An arginine juts from a helix of the target, an anti-sigma factor antagonist from Lachnospiraceae, and both chains of an antibody Fv meet around it. Every structure and effect described here is a prediction, and none rests on a binding measurement.

The target sequence: MEYQIQENCLTVFMPKEVDHYSSEKIKQDADKLIQKKHIKHMIFDFKNTDFMDSSGIGVIMGRYRLLSIIGGEIWAVHVSERLKKTLLMSGVGKYIHVCEEEEVR

The starting antibody: VH: QVQLVQSGAEVKKPGASVKVSCKAFGYTSPLYVIHWVRQAPGQGLEWVGWIYFDKGGTNYAQKFQGRVTMTRDTSISTAYMELSRLRSDDTAVYYCARLDLSPDDLDIWGQGTMVTVSS VL: DIQMTQSPSSVSASVGDRVTIACRASESVDTQLNWYQQRPGKAPQLLIYAASNLASGVPSRFSGSGSGTDFTLTINSLQPEDFATYYCQQLFGNTATFGGGTKLEIK

In silico complex, binder last:
């Protein structure tokens, strides 16, 4: 998994498929960085993501619960129209910022 | 293995405060949330709030906002819940718990602390 | 806040029966829903996590299903030790709420 840190913000570059296996690895890696680098905000970047199941939703919301209580915010960026529908149907739009990907051919 | 051990039963008069402790034993990840849940005699479970153990941030159920304070002492791995302005309907068993949806973390409950509020 | 509604509030059944308990959320919680078993005088114990996954050591006669707002706990072939109260709980967003509970009485 690829990650980027700028100050107190952690960016997670989500894989092509976010399933139970990749979600577990993302959680383990992100939690380690959240503690070690004093992360307050997170960005989940879906530029390369084709699919995500409910385990991915769980990882996102788990980080939301941890960070929101210290005033942190969560973004999902470069979200395809299909993934946006999945995210919104799950109900996460009340809690995180969902940003569509820019125009793509 | 993580185990949560709570302080002993308390009897309080209306208007007083109570502070319940919850000590974690065993090796744990530093990133966890301790929930507080209560159960009045013969009643269901009621969520009181949670505390982010590492940073100390809290979130309380609206019903308890203004009367509950959750704190922790990381040097002794202990979380606390203080409930003020007690009234008879605060009589309940108060549980601390680690609750998570992640397959990496196990659901762990303390044994419960009976708090009785009577005149 | 997300309201959780459980039904029925109590059920009486015989050893060997199949029992189904329903839980409805007032808004979507995706699959972020747990089921707990509470025996008299004991702390609750996790039974099902994330809607459908059995917790460690839980017998396979227990199963969970559902997503979004409607969830079901099913117990196949009831055993005497299944006498308890069962709670659903959402753990979505920044709060957690419990259903009202279902008391299972075994004849």
């Amino acid at each position: 998994m690829e990650y980027q840190i700028q100050e107190n913000c952690l960016t997670v570059f989500m894989p092509k498929e976010v399933d139970h296996y990749s979600s577990e690895k993302i959680k383990q890696d992100a939690d380690k960085l959240i503690q070690k680098k004093h992360i307050k905000h997170m960005i989940f970047d879906f530029k390369n993501t084709d699919f995500m199941d409910s385990s991915g939703i769980g990882v996102i919301m788990g980080r939301y619960r941890l960070l929101s209580i210290i005033g942190g915010e969560i973004w999902a960026v470069h979200v395809s129209e299909r993934l946006k529908k999945t995210l919104l149907m799950s109900g996460v739009g009340k809690y995180i910022h969902v940003c569509e990907e820019e125009e793509v051919r | 293995q993580v185990q949560l051990v709570q302080s002993g039963a308390e009897v309080k008069k209306p208007g007083a405060s109570v502070k319940v402790s919850c000590k974690a034993f065993g090796y744990t990840s530093p990133l966890y949330v301790i929930h507080w849940v209560r159960q009045a005699p013969g009643q269901g479970l009621e969520w009181v709030g949670w505390i982010y153990f590492d940073k100390g941030g809290t979130n309380y159920a609206q019903k308890f906002q203004g009367r509950v304070t959750m704190t922790r002492d990381t040097s002794i791995s202990t979380a606390y819940m203080e409930l003020s302005r007690l009234r008879s309907d605060d009589t309940a068993v108060y549980y601390c718990a680690r609750l998570d949806l992640s397959p990496d973390d196990l659901d762990i409950w303390g044994q419960g602390t009976m708090v009785t509020v009577s005149s | 806040d997300i309201q959780m509604t459980q039904s029925p509030s109590s059920v009486s059944a015989s050893v060997g029966d199949r029992v189904t308990i329903a839980c409805r959320a007032s808004e979507s919680v995706d699959t972020q829903l747990n089921w707990y078993q509470q025996r008299p005088g004991k702390a609750p114990q996790l039974l099902i996590y994330a809607a459908s996954n059995l917790a460690s050591g839980v017998p396979s006669r227990f199963s969970g299903s559902g997503s979004g707002t409607d969830f079901t706990l099913t117990i196949n072939s009831l055993q005497p030790e299944d006498f308890a109260t069962y709670y659903c709980q959402q753990l979505f967003g920044n709060t957690a709420t419990f259903g009202g509970g279902t008391k299972l009485e075994i004849k």

With each chain numbered sequentially, that arginine is target Arg65. Each variant is built on and compared with the parent, the best design so far. Changes are always in the antibody, and the residues named as contact partners belong to the target.

What happens with tyrosine in place of heavy-chain Val33, which grazes Leu66, and serine in place of light-chain Asp30, which hydrogen-bonds to Ser54 and rests against Ile57 and Ser90? The modelled interaction gets much weaker. No reliable pose emerges, so contacts cannot explain the loss.

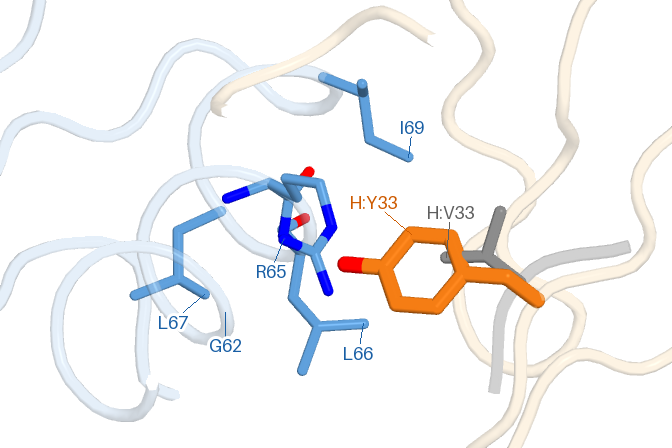
Tyrosine (orange) in place of heavy-chain Val33 (gray), laid onto the parent's pose near target Arg65, Leu66 and Ile69 (blue). Here and below, any dashes link polar atoms that lie close in one sampled model; only those that persist from model to model count as bonds in the text.

What if the same tyrosine comes with glutamine in place of heavy-chain Leu99, which has no lasting contact? The predicted effect is strongly positive, and this becomes the parent. Tyr33 lies against Arg65, Gln99 just reaches it, and heavy-chain Asp104 gains a salt bridge to it. Enclosing the arginine more fully probably helps, though neither change can claim sole credit.

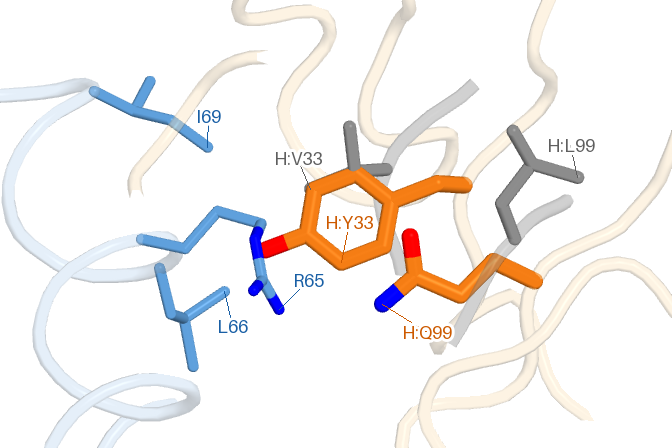
Tyrosine in place of heavy-chain Val33 and glutamine in place of Leu99, with target Arg65, Leu66 and Ile69.

How about leucine in place of heavy-chain Tyr52, which covers Leu66 and Ile69, with tyrosine in place of light-chain Asp30, the partner of Ser54? The pair is predicted to destabilize the complex severely. There is no dependable pose, but a smaller hydrophobic cover and a bulky ring at a polar contact are both plausible costs.

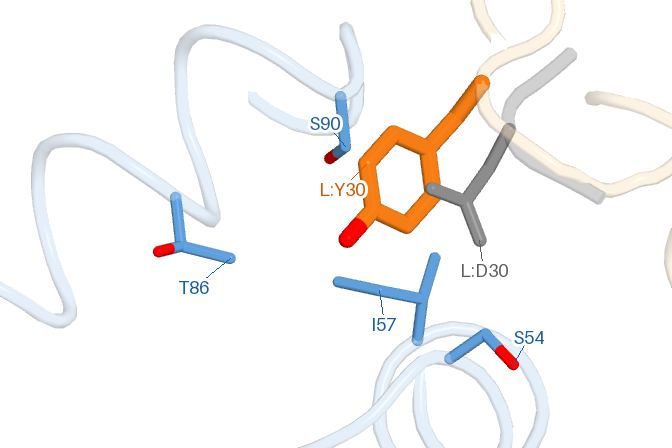
Tyrosine in place of light-chain Asp30, with target Ser54, Ile57 and Ser90.

In the third heavy-chain loop, Leu101 touches Asp31, Ser102 hydrogen-bonds to Glu24, and Asp104 pairs with Arg65. What follows from aspartate in place of both Leu101 and Ser102, plus glutamate in place of Asp104? The modelled interaction gets stronger, and all three are carried forward. Asp101 forms a salt bridge with Arg63 and a backbone hydrogen bond to Lys27. These gains seem to outweigh the drawbacks: Asp101 and Asp102 approach the like charges of Asp31 and Glu24, respectively, and Glu104 only skims Arg65.

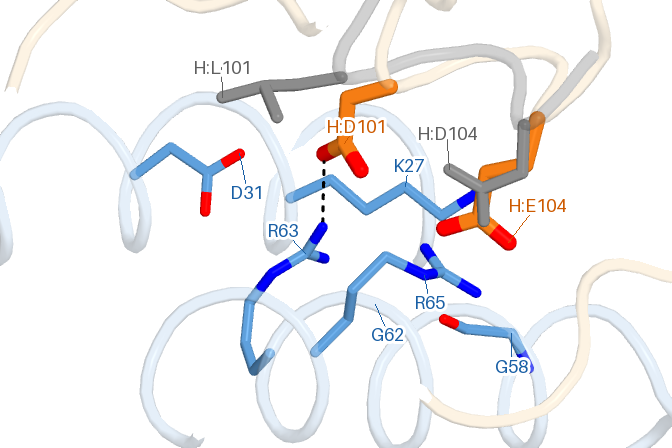
Glutamate in place of heavy-chain Asp104 and aspartate in place of Leu101, with target Lys27, Asp31, Arg63 and Arg65.

Heavy-chain Gln99 and Glu104 each just brush Arg65, so what about histidine in place of the first and aspartate in place of the second? This is predicted to be beneficial and gives a new parent. His99 settles against Arg65, and Asp104 restores the salt bridge. A flat ring and a shorter acid likely fit the arginine better.

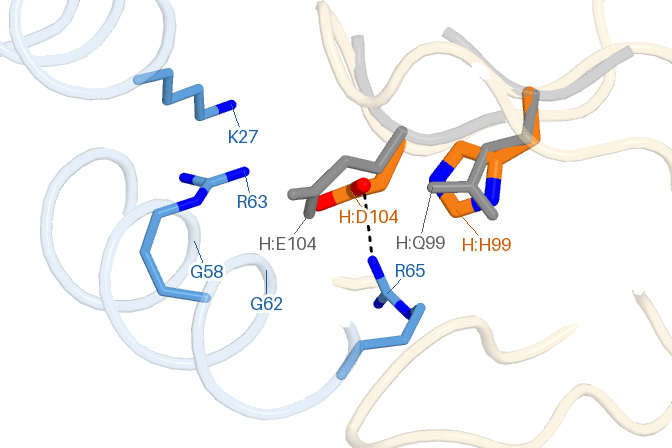
Aspartate in place of heavy-chain Glu104 and histidine in place of Gln99, with target Arg63 and Arg65.

Heavy-chain Trp50 lies against Arg65 and Ile69, while light-chain Asn94 contacts Tyr64 and Arg65 and hydrogen-bonds to Ser68. What do tyrosine in place of Trp50 and tryptophan in place of Asn94 do? The predicted effect is strongly negative. Tyr50 keeps only Arg65 and Trp94 only Tyr64, suggesting that lost packing and the missing hydrogen bond are costly.

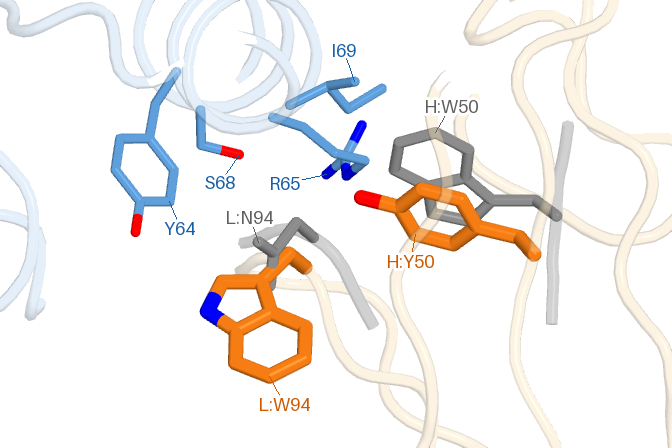
Tryptophan in place of light-chain Asn94 and tyrosine in place of heavy-chain Trp50, with target Tyr64, Arg65, Ser68 and Ile69.

What of lysine in place of heavy-chain Leu31, which touches target Asp31 and Gln35, with valine in place of light-chain Ser28, which hydrogen-bonds to the Ser90 backbone? The modelled interaction gets weaker. Lys31 bonds to Gln35, but heavy-chain Asp54 loses that partner. Val28 meets Ser90 and Gly91 with no hydroxyl to offer. The new contacts apparently fail to repay the old.

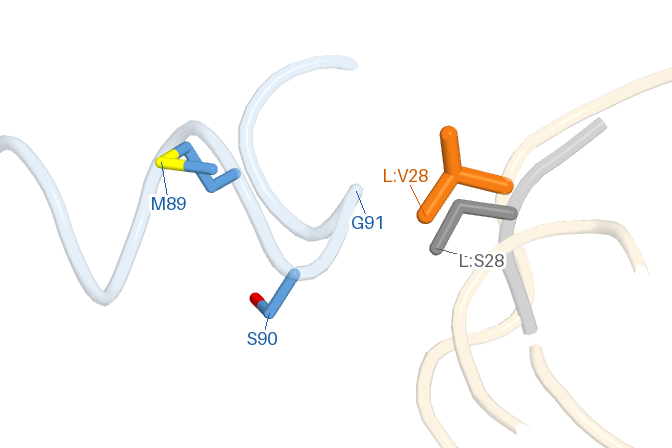
Valine in place of light-chain Ser28, with target Met89, Ser90 and Gly91.

Light-chain Leu91 and Gly93 both hydrogen-bond to Arg65 through their backbones. How does the antibody fare with isoleucine in place of Leu91 and glutamate in place of Gly93? The variant is predicted to be highly deleterious. Both bonds survive and Glu93 reaches Tyr95, so local contacts explain little. Some heavy-chain contacts disappear, perhaps reflecting strain passed across the interface.

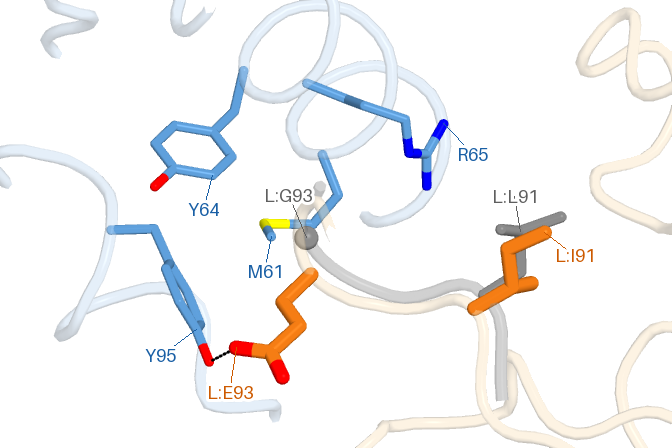
Glutamate in place of light-chain Gly93 and isoleucine in place of Leu91, with target Arg65 and Tyr95.

Heavy-chain Lys55 bonds to the Ile34 backbone, heavy-chain Asp101 pairs with Arg63, and light-chain Leu91 bonds to Arg65. What comes of asparagine in place of Lys55, lysine in place of Asp101 and glycine in place of Leu91? Together they are predicted to destabilize the complex greatly. The pose shifts, Asn55 only grazes Ile69, and Lys101 finds no regular partner, although Gly91 keeps its bond. Reversing the charge beside Arg63 is one likely cause.

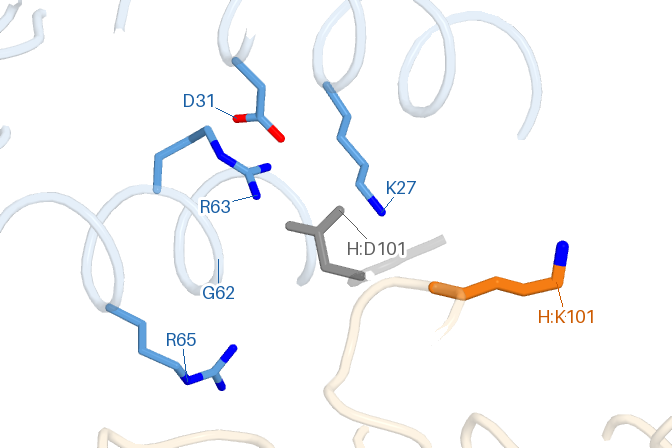
Lysine in place of heavy-chain Asp101, with target Lys27, Asp31 and Arg63.

And leucine in place of heavy-chain Asp101, with serine in place of light-chain Asp30, the respective partners of Arg63 and Ser54? The predicted effect is negative. Leu101 rests on Asp31, and Ser30 hardly reaches the target. Heavy-chain Asp102 gains a salt bridge to Lys27, seemingly too little to replace what the two acids supply.

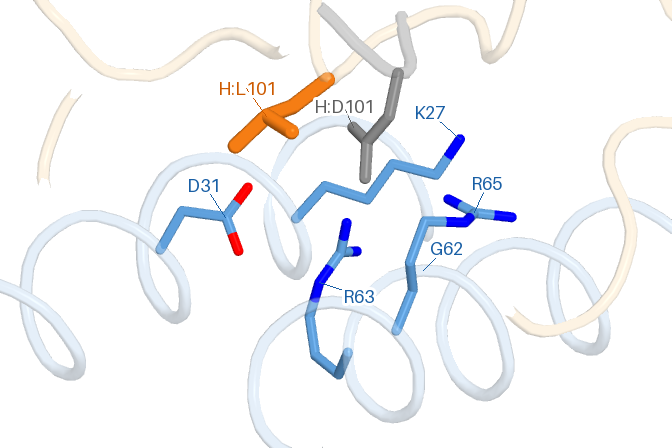
Leucine in place of heavy-chain Asp101, with target Lys27, Asp31 and Arg63.

What about asparagine in place of heavy-chain Asp102, near the like charge of Glu24, and lysine in place of light-chain Phe92, which nestles against Met61, Gly91 and Tyr95? The modelled interaction gets far weaker. The pose is uncertain, but putting a charge in a hydrophobic patch could easily outweigh any relief of repulsion.

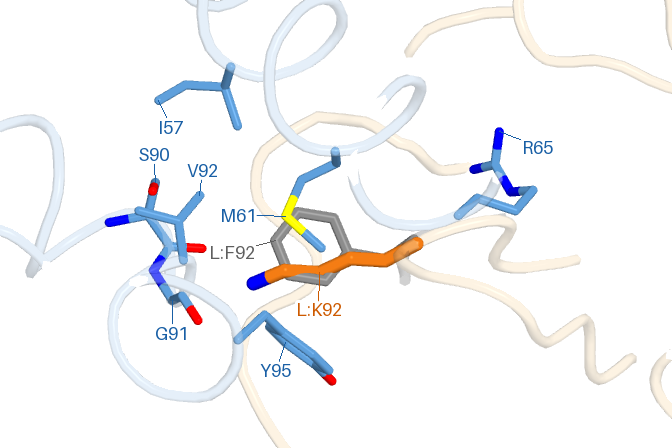
Lysine in place of light-chain Phe92, laid onto the parent's pose near target Met61, Gly91 and Tyr95.

Heavy-chain Tyr33 and Lys55 hydrogen-bond to the backbones of Leu66 and Ile34, and light-chain Asp30 to Ser54. What results from phenylalanine in place of both Tyr33 and Lys55, with serine in place of Asp30? The combination is predicted to be very deleterious. In a shifted pose, Phe33 contacts Arg65 and Leu66, Phe55 contacts Gln35 and Leu66, and Ser30 bonds to the Ser90 backbone. The original polar groups may help hold the antibody in register.

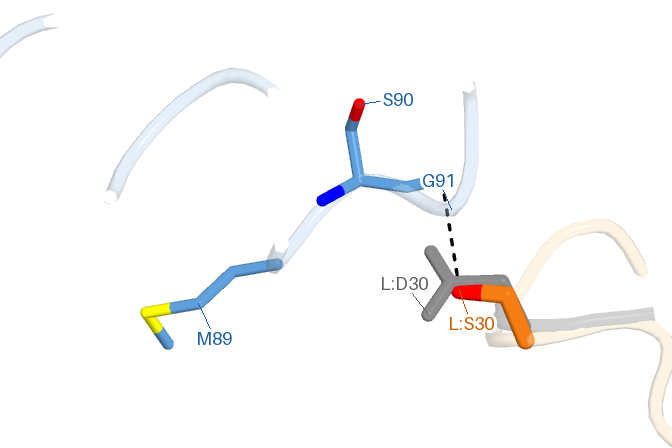
Serine in place of light-chain Asp30, with the parent laid onto the new pose near target Met89, Ser90 and Gly91.

How does threonine in place of heavy-chain Leu31, beside target Asp31 and Gln35, combine with arginine in place of light-chain Gln32, which skims Gly58? The predicted effect is sharply negative. With no trustworthy pose, the cause stays open.

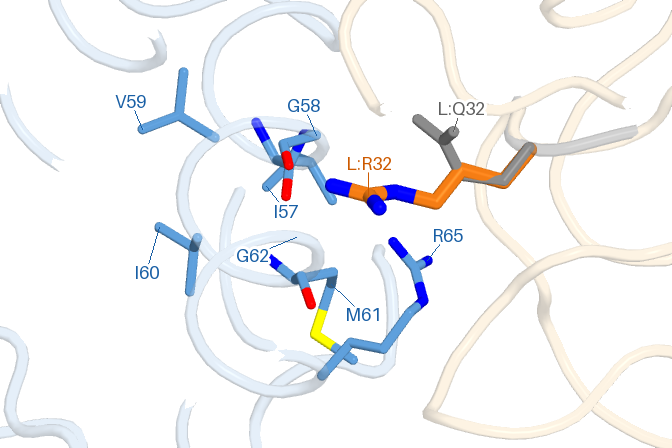
Arginine in place of light-chain Gln32, laid onto the parent's pose near target Gly58, Met61 and Arg65.

What if the light chain takes asparagine in place of Ser28, bonded to the Ser90 backbone, and tyrosine in place of Gly93, bonded to Arg65? These changes are predicted to destabilize the complex markedly. The model settles on no clear pose, so crowding at the former glycine is only a guess.

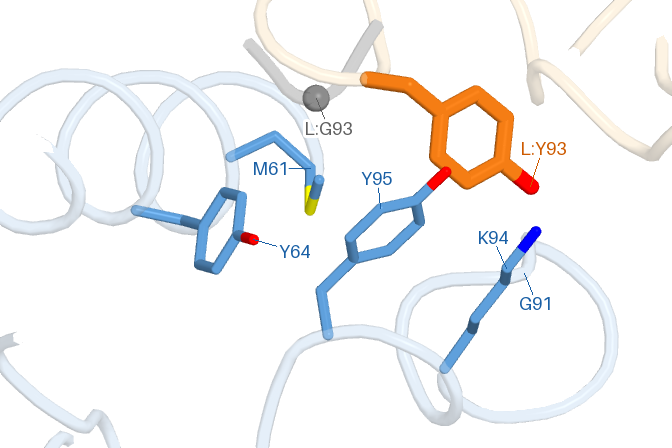
Tyrosine in place of light-chain Gly93, laid onto the parent's pose near target Met61, Tyr64 and Tyr95.

Heavy-chain Tyr33 and His99 both contact Arg65, and heavy-chain Asp54 hydrogen-bonds to Gln35. What happens with glycine in place of Tyr33, serine in place of Asp54 and phenylalanine in place of His99? The modelled interaction gets weaker. None of the new residues holds a lasting contact, and fresh packing elsewhere on Gln35, Ile69 and Ile70 probably compensates only in part.

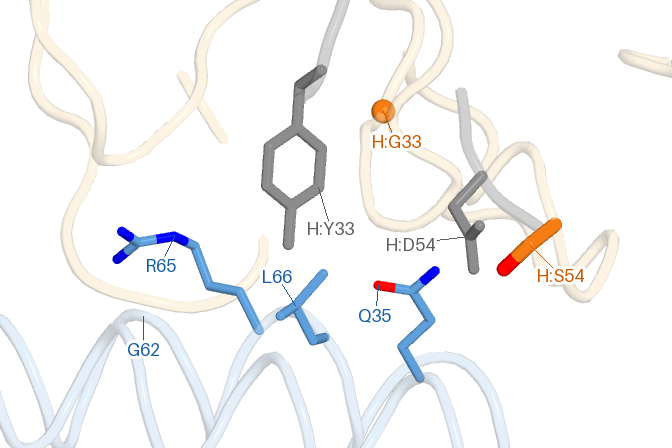
Glycine in place of heavy-chain Tyr33 and serine in place of Asp54, with target Gln35, Arg65 and Leu66.

The best design is therefore the fifth variant, whose modelled interaction is far stronger than that of the start. It differs by heavy-chain Tyr33, His99, Asp101 and Asp102.

Its sequence: VH: QVQLVQSGAEVKKPGASVKVSCKAFGYTSPLYYIHWVRQAPGQGLEWVGWIYFDKGGTNYAQKFQGRVTMTRDTSISTAYMELSRLRSDDTAVYYCARHDDDPDDLDIWGQGTMVTVSS VL: DIQMTQSPSSVSASVGDRVTIACRASESVDTQLNWYQQRPGKAPQLLIYAASNLASGVPSRFSGSGSGTDFTLTINSLQPEDFATYYCQQLFGNTATFGGGTKLEIK

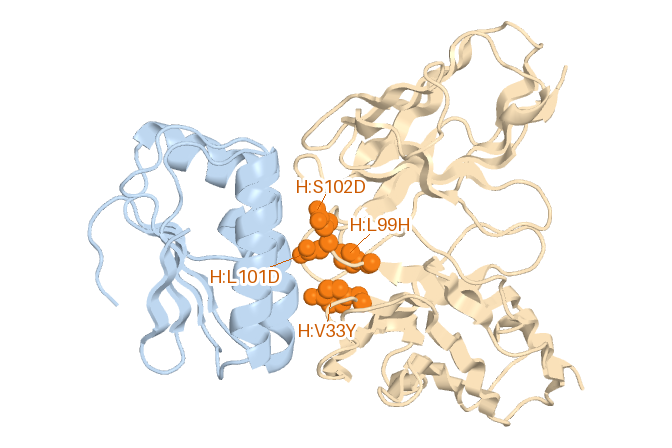
The whole final complex, with the target pale blue, the antibody pale orange and side chains that differ from the start as orange spheres.

So what does this target want? The predictions favor surrounding Arg65 with rings at heavy-chain Tyr33, Trp50 and His99, a short acid at heavy-chain Asp104, and backbone hydrogen bonds from light-chain Leu91 and Gly93. They also favor an acid at heavy-chain 101 facing Arg63, and aromatic cover from heavy-chain Tyr52 over Leu66 and Ile69 and from light-chain Phe92 over Met61 and Tyr95. Around that core, they favor keeping the hydrogen-bonding side chains of light-chain Ser28, Asp30 and Asn94 and heavy-chain Asp54 and Lys55.

Because the changes come in groups, each single-position preference is an inference. With that caution, the predictions argue against positive charge at heavy-chain 101 or light-chain 32 and 92, added bulk at light-chain 93 or 94, and giving up light-chain Asp30.